# Substitutions in an antibody Fv against a Stentor ubiquitin-like domain

The most distinctive residue of this site was an aspartate on a target strand, which both antibody chains reached: the heavy through hydrogen bonds, the light through a salt bridge. The target was the UBL3-like ubiquitin domain-containing protein of Stentor coeruleus. All structures and binding effects here were computed, not measured.

Target sequence: MISLNFIFPNTDQRIVKKYKSTDKIYQIKESLLSNLPSNINKNTIDYMRFFSMGKELSDSKTLSAYPLPDPSHPMPIHVHLLYLQTARVTPMCCDLCYIL

Starting Fv: VH: DVQLQESGPGLVKPSQSLSLTCTVTGYSSISGSIQNWIRQFPGNKLEWMGYISLSGNTYYNPSLKSRISITRDTSKNQFFLQLNSVTTEDTATYYCAIIFDSSVYWGQGTLVTVSA VL: DIVLTQSPTIMSVSPGEKVTLTCSASSSGSSGSMYWYQQKPGSSPKVWIYSTSKLISGVPARFSGSGSGTSYSLTISSMEAEDAASYFCLQRYYRLATFGGGTKLELK

This is the structural model for those sequences.
């Protein structure tokens, strides 16, 4: 079991959860959607990206593909949420420009 | 390697419903992706029809809103298009597409002809 | 609603010539960005350029994209036979994605 610390750019709330090293990143995203910070409305989220140590985590890879140098601390996961409803606002939106 | 395949009847009569299935292979669940339907008319015009967001909510092109339903079955790794009350103007090649791993994957397309 | 206008519908270009395809929007998209798709006969459309100017991996460097507001273009610095295809622009406004009508690029 590996502890992840989910960090959201627009709130001080942190979520720490444990996952198997064999869990795929997209499965972890599904789990996080059920456990979002209280000020985030999951119904408005169109897409989600994970970043750690300056790199985007690939949805198809397992958590073990991203080793944490210090296993005594939760691995930091920076969560970027895409909200297509917020048109004309330039969020710190990632490469999700691939929608279609 | 993610692959998408559209399936369903190639011929539909006017006033009936068009139903298509997109089957996704190459990973274990579509619930981590965005599922889309797009169609291409004779003459090559493309129309985005709608999508299912990561959170499972559906959003439709306003031009289709009263006639369209997009659903999914994550246990079968499939998602579906239903278009009601079709006319000959709905004759098109229908594509499914997903956004997964910050990439877009398209099916090969299936021609649906609406004719009496 | 956003309408994307691409003209001409067909463009014939000799090998080695510079190509400029244009896409005009009736109003600015929600992200201020334009997307371009390439489609060859018998194939599904492929994302070619995203975020106005960024090339999809594997797209030849002779392609470029530019624009802002309501005026965008795709440029090929030197036409090659493999570039003959239909090109579609796409822009989003809120959750609505709209394609342009397309330009068929032919080799003379």

Numbering is sequential along each chain. Residues marked heavy or light belong to the binder, and each mutant was compared with the working design, the best up to that point.

## Leucine in place of heavy Val104

This mutant was predicted to bind far worse and was dropped. The CDR-H3 valine had only grazed target Ile99 and Leu100. With leucine, no reliable complex emerged, so the contacts could not explain the loss.

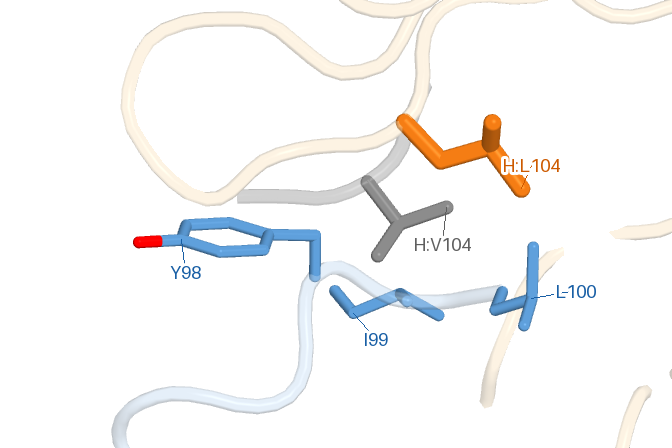
Leucine (orange) in place of heavy Val104 (gray), with target Tyr98, Ile99 and Leu100 (blue). Throughout, dashed lines are the polar contacts of just the one model drawn; the discussion ignores those that don't recur across predictions.

## Isoleucine in place of heavy Leu54, alanine in place of heavy Ser55

With these CDR-H2 substitutions, predicted binding appeared enhanced, and the mutant became the working design. Isoleucine kept the backbone hydrogen bond to target Asp46 and the packing against Leu33 and Tyr47, while trading contact with Met48 for Asp46. Alanine stayed against target Lys42 but lost serine's hydrogen bond to the Ile45 backbone.

Isoleucine's branched side chain may suit a backbone paired with a strand, but neither substitution was tested alone.

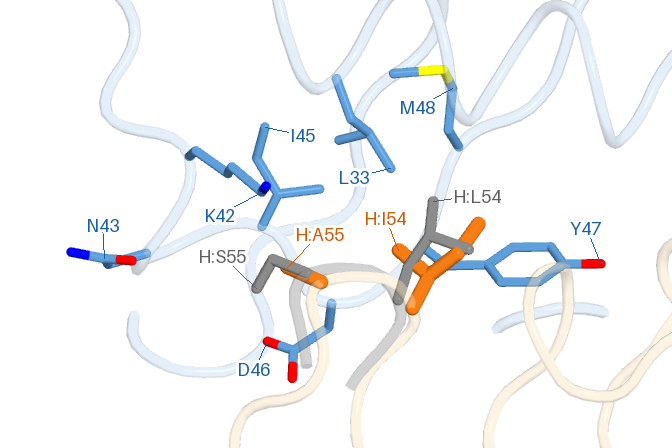
Isoleucine in place of heavy Leu54 and alanine in place of heavy Ser55, with target Leu33, Lys42 and Ile45 through Met48.

## Serine in place of heavy Asn57, asparagine in place of heavy Ser102

Following these substitutions, the binder was expected to bind about as tightly, so neither was kept. Serine preserved the hydrogen bond from CDR-H2 to the target Asn43 backbone. Asparagine in CDR-H3 gave up hydrogen bonds to target Tyr47, Arg49 and Glu56. New bonds from heavy Ser53 and light Arg95 to the target backbone may have compensated.

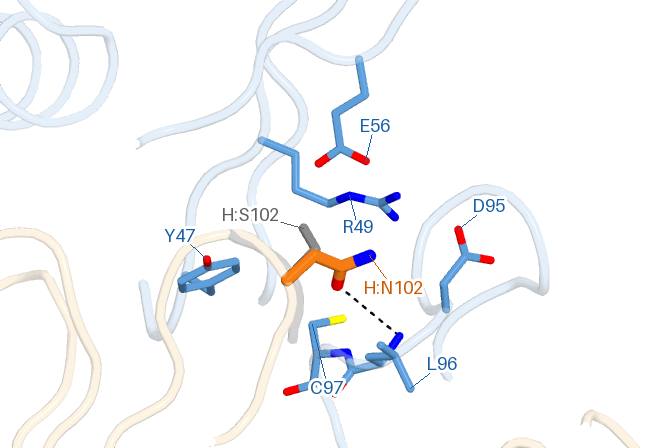
Asparagine in place of heavy Ser102, with target Tyr47, Arg49 and Glu56.

## Valine in place of heavy Gly32

With valine here, the modelled hold on the target tightened greatly, and this became the working design. The CDR-H1 glycine had hardly reached the target, whereas valine nestled against the helix residues Tyr26 and Lys29. Heavy Ile54 also gained contact with target Ile45 and Met48.

Valine plausibly filled a gap beside the aromatic ring and the greasy stem of the lysine, and may also have stiffened the loop.

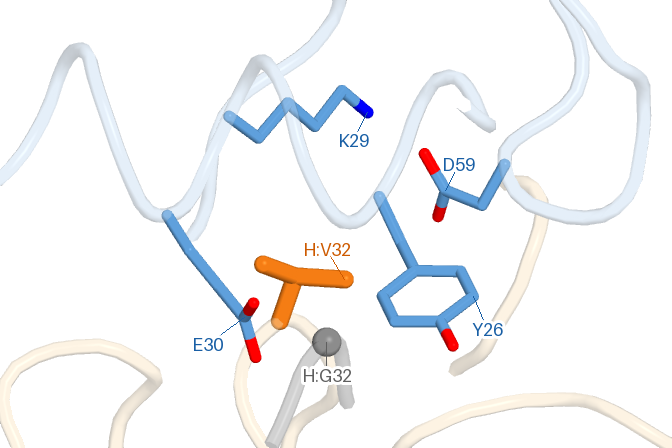
Valine in place of heavy Gly32, with target Tyr26, Lys29, Glu30 and Asp59.

## Lysine in place of heavy Val32, phenylalanine in place of light Tyr50

This mutant was classed as strongly affinity-reducing in the predictions and was discarded. The valine had lain against target Tyr26 and Lys29, and the framework tyrosine against target Asp95, Leu96 and Ile99. The mutant gave no dependable binding pose. Repulsion from target Lys29 is a reasonable suspicion, but the lost tyrosine hydroxyl could also have mattered.

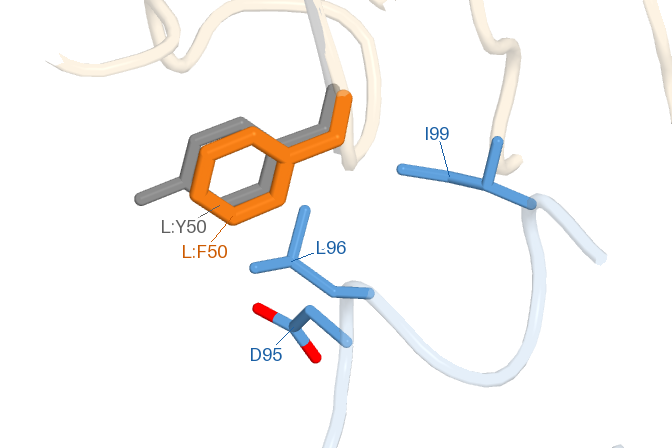
Phenylalanine in place of light Tyr50, laid onto the earlier design's pose, with target Asp95, Leu96 and Ile99.

## Leucine in place of heavy Val104, on the updated design

This time the mutant was computed to bind about the same, and valine stayed. Both side chains rested against target Ile99, one aliphatic group standing in for another. The contacts did not explain the contrast with the earlier attempt, but the effect seemed to depend on the surrounding design.

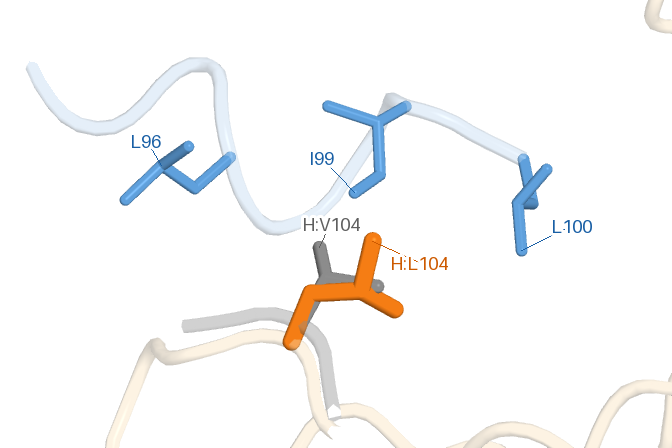
Leucine in place of heavy Val104, with target Leu96, Ile99 and Leu100.

## Serine in place of heavy Asn57

The serine mutant was predicted to bind about equally and was not adopted. Either side chain could donate a hydrogen bond to the target Asn43 backbone, so a small polar residue apparently sufficed.

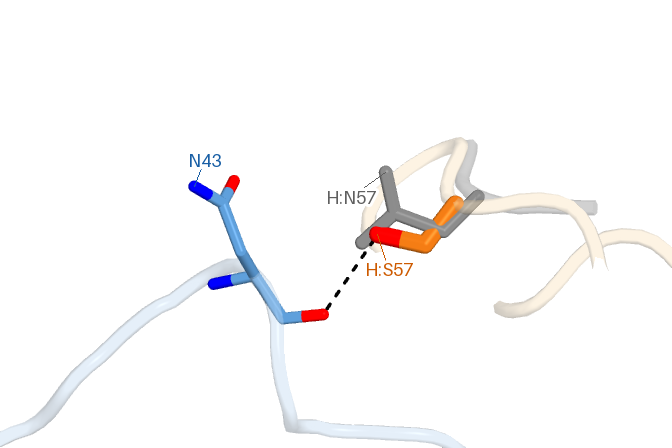
Serine in place of heavy Asn57, with target Asn43.

## Leucine in place of heavy Ser33, asparagine in place of heavy Phe100

In the presence of this pair, computed binding appeared greatly diminished, and both were dropped. Leucine in CDR-H1, like serine, only brushed the target. Asparagine in CDR-H3 lost the ring's contact with target Asp59. Nearby, heavy Ile99 came off target Tyr47 and heavy Asp101 let go of target Ser58.

Heavy Tyr27 and Ser28 gained contacts, but these apparently could not offset a disturbed CDR-H3. Either substitution might have been responsible.

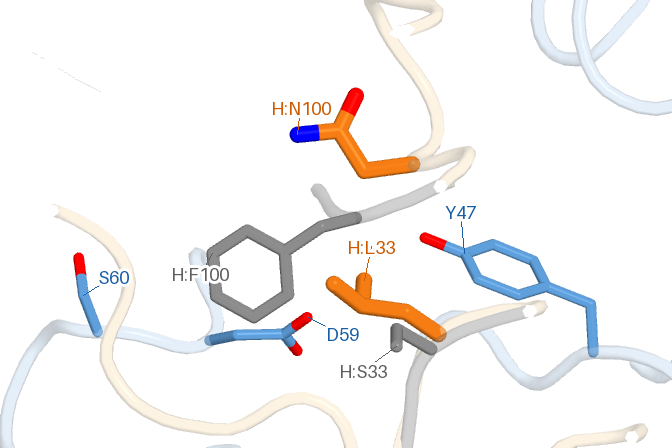
Leucine in place of heavy Ser33 and asparagine in place of heavy Phe100, with target Tyr47, Asp59 and Ser60.

## Leucine in place of heavy Phe100

Following this substitution, the binder was predicted to bind about as tightly, and phenylalanine was retained. Leucine also lost contact with target Asp59, while heavy Tyr27 settled against Asp59 and Ser60. The ring therefore looked dispensable, at least with a hydrophobic replacement.

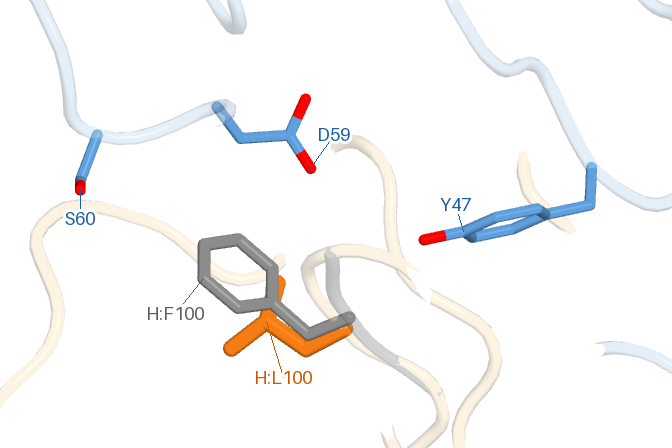
Leucine in place of heavy Phe100, with target Tyr47, Asp59 and Ser60.

## Tyrosine in place of heavy Ile54

With tyrosine, the predicted hold loosened, so isoleucine stayed. The backbone bond to target Asp46 survived, but contact with target Leu33 and Ile45 disappeared, as did the bond from heavy Ser102 to target Arg49. Both leucine and isoleucine had reached Leu33, suggesting that this hydrophobic recess suited an aliphatic side chain better than a large, flat ring.

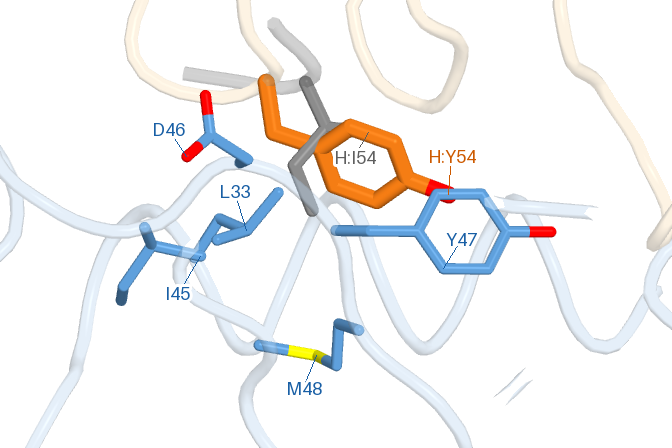
Tyrosine in place of heavy Ile54, with target Leu33 and Ile45 through Met48.

## Phenylalanine in place of heavy Asn36

The predictions classed this mutant as affinity-neutral, and it was not kept. Both CDR-H1 side chains leaned on the target's terminal Leu100. A ring might seem the better partner for leucine, but it reached no additional target residue.

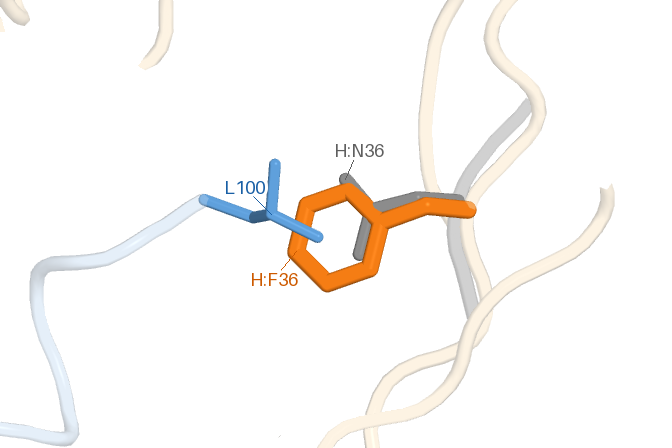
Phenylalanine in place of heavy Asn36, with target Leu100.

## Tyrosine in place of heavy Val32, aspartate in place of heavy Ser102

With these in place, the binder was expected to bind far worse, and the working design stood. Tyrosine kept valine's partners and extended to target Tyr47, Met48 and Asp59, hydrogen bonding to the Met48 backbone. Aspartate formed a salt bridge with target Arg49, but sat near the like-charged Glu56 and lost the backbone bond to Tyr47. Heavy Ile99 also left target Tyr47.

Crowding, repulsion or both may have outweighed the added contacts.

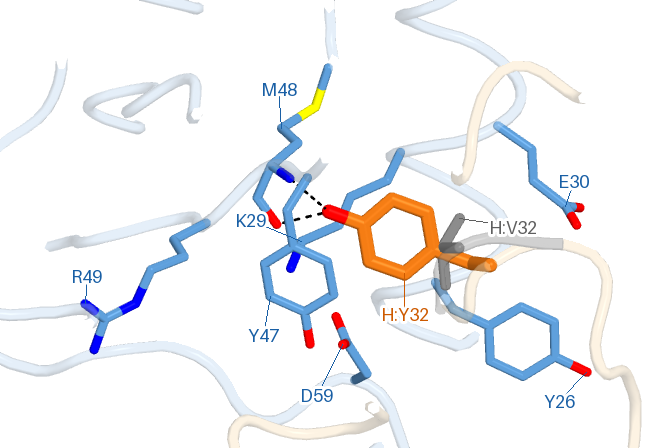
Tyrosine in place of heavy Val32, with target Tyr26, Lys29, Tyr47, Met48 and Asp59.

## Leucine in place of heavy Gln35, serine in place of heavy Asn57

This mutant was predicted to bind better and became the working design. Neither residue at heavy position 35, in CDR-H1, made steady target contact, and serine again held the target Asn43 backbone. Light Arg95 gained a bond to the target Thr44 backbone, while heavy Ile99 lost target Leu100 and light Tyr35 lost its bond to the target Asp95 backbone.

Serine alone had been neutral in the predictions, which points to leucine or the combination. Leucine may have supported the loop from within, though the contacts did not establish this.

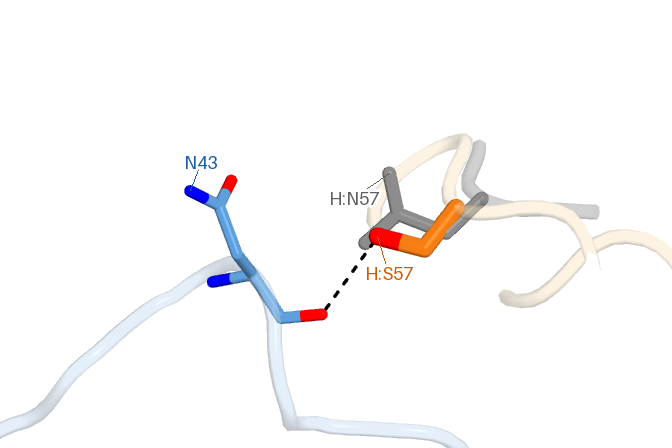
Serine in place of heavy Asn57, with target Asn43.

## Phenylalanine in place of light Tyr94

With this CDR-L3 substitution, modelled binding appeared unaffected, and tyrosine remained. Both rings lay against target Gln85, so the hydroxyl seemed to contribute little.

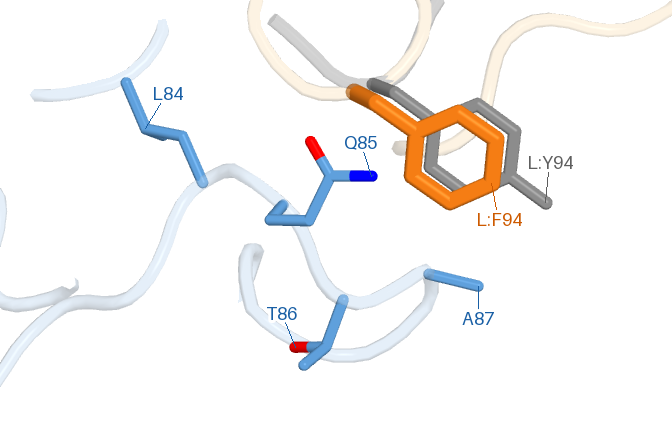
Phenylalanine in place of light Tyr94, with target Leu84 through Ala87.

## Aspartate in place of heavy Ser29, glycine in place of heavy Asp101

Following these substitutions, the binder was expected to bind far less tightly, and neither was kept. Aspartate in CDR-H1 replaced a hydrogen bond to target Glu30 with a like-charge encounter. Glycine in CDR-H3 kept the backbone bonds to target Tyr47 and Asp59, but lost the side chain's bonds to Ser58 and the Asp59 backbone. Heavy Ser102 also released target Tyr47 and Arg49.

Removing an acid beside target Asp59 might have looked helpful, but that acid may have organized the loop. The two effects could not be separated.

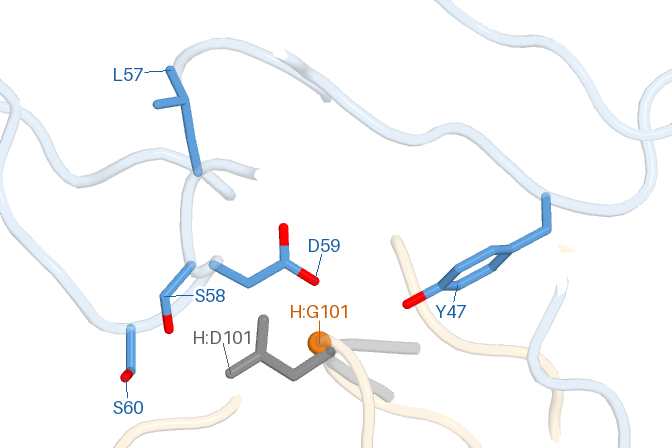
Glycine in place of heavy Asp101, with target Tyr47 and Leu57 through Ser60.

## The final design and what this target wants

The best design carried heavy Val32, Leu35, Ile54, Ala55 and Ser57. It was predicted to bind far better than the start, with a confidently modelled interface.

Final Fv: VH: DVQLQESGPGLVKPSQSLSLTCTVTGYSSISVSILNWIRQFPGNKLEWMGYISIAGSTYYNPSLKSRISITRDTSKNQFFLQLNSVTTEDTATYYCAIIFDSSVYWGQGTLVTVSA VL: DIVLTQSPTIMSVSPGEKVTLTCSASSSGSSGSMYWYQQKPGSSPKVWIYSTSKLISGVPARFSGSGSGTSYSLTISSMEAEDAASYFCLQRYYRLATFGGGTKLELK

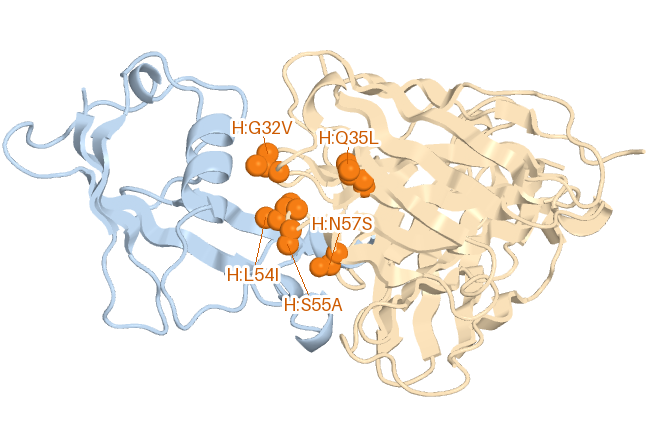
The final complex, with the target pale blue, the binder pale orange and side chains that differ from the start as orange spheres.

The predictions favored compact aliphatic residues at two places: valine at heavy 32 against target Tyr26 and Lys29, and isoleucine at heavy 54 between target Leu33 and the strand. Alanine at heavy 55 and leucine at heavy 35 appeared in improved mutants, though only with partners.

The modelled polar core centered on target Asp46, held by heavy Tyr51, the heavy Ile54 backbone and light Arg95. Heavy Asp101 and Ser102 tied CDR-H3 to target Tyr47, Arg49, Glu56, Ser58 and Asp59. Heavy Ser29 and Ser31 offered neutral hydrogen bonds to target Glu30, and heavy 57 took either serine or asparagine. Hydrophobic and aromatic residues, mostly from the light chain, covered the target's tail from Leu96 to Leu100.

The predictions disfavored tyrosine at heavy 54 and gave no reward for extra bulk at heavy 36 or 104. On evidence from paired substitutions only, they also argued against lysine or tyrosine at heavy 32, new acids beside target Glu30 or Glu56, leucine at heavy 33 together with asparagine at heavy 100, and removal of the heavy Asp101 side chain.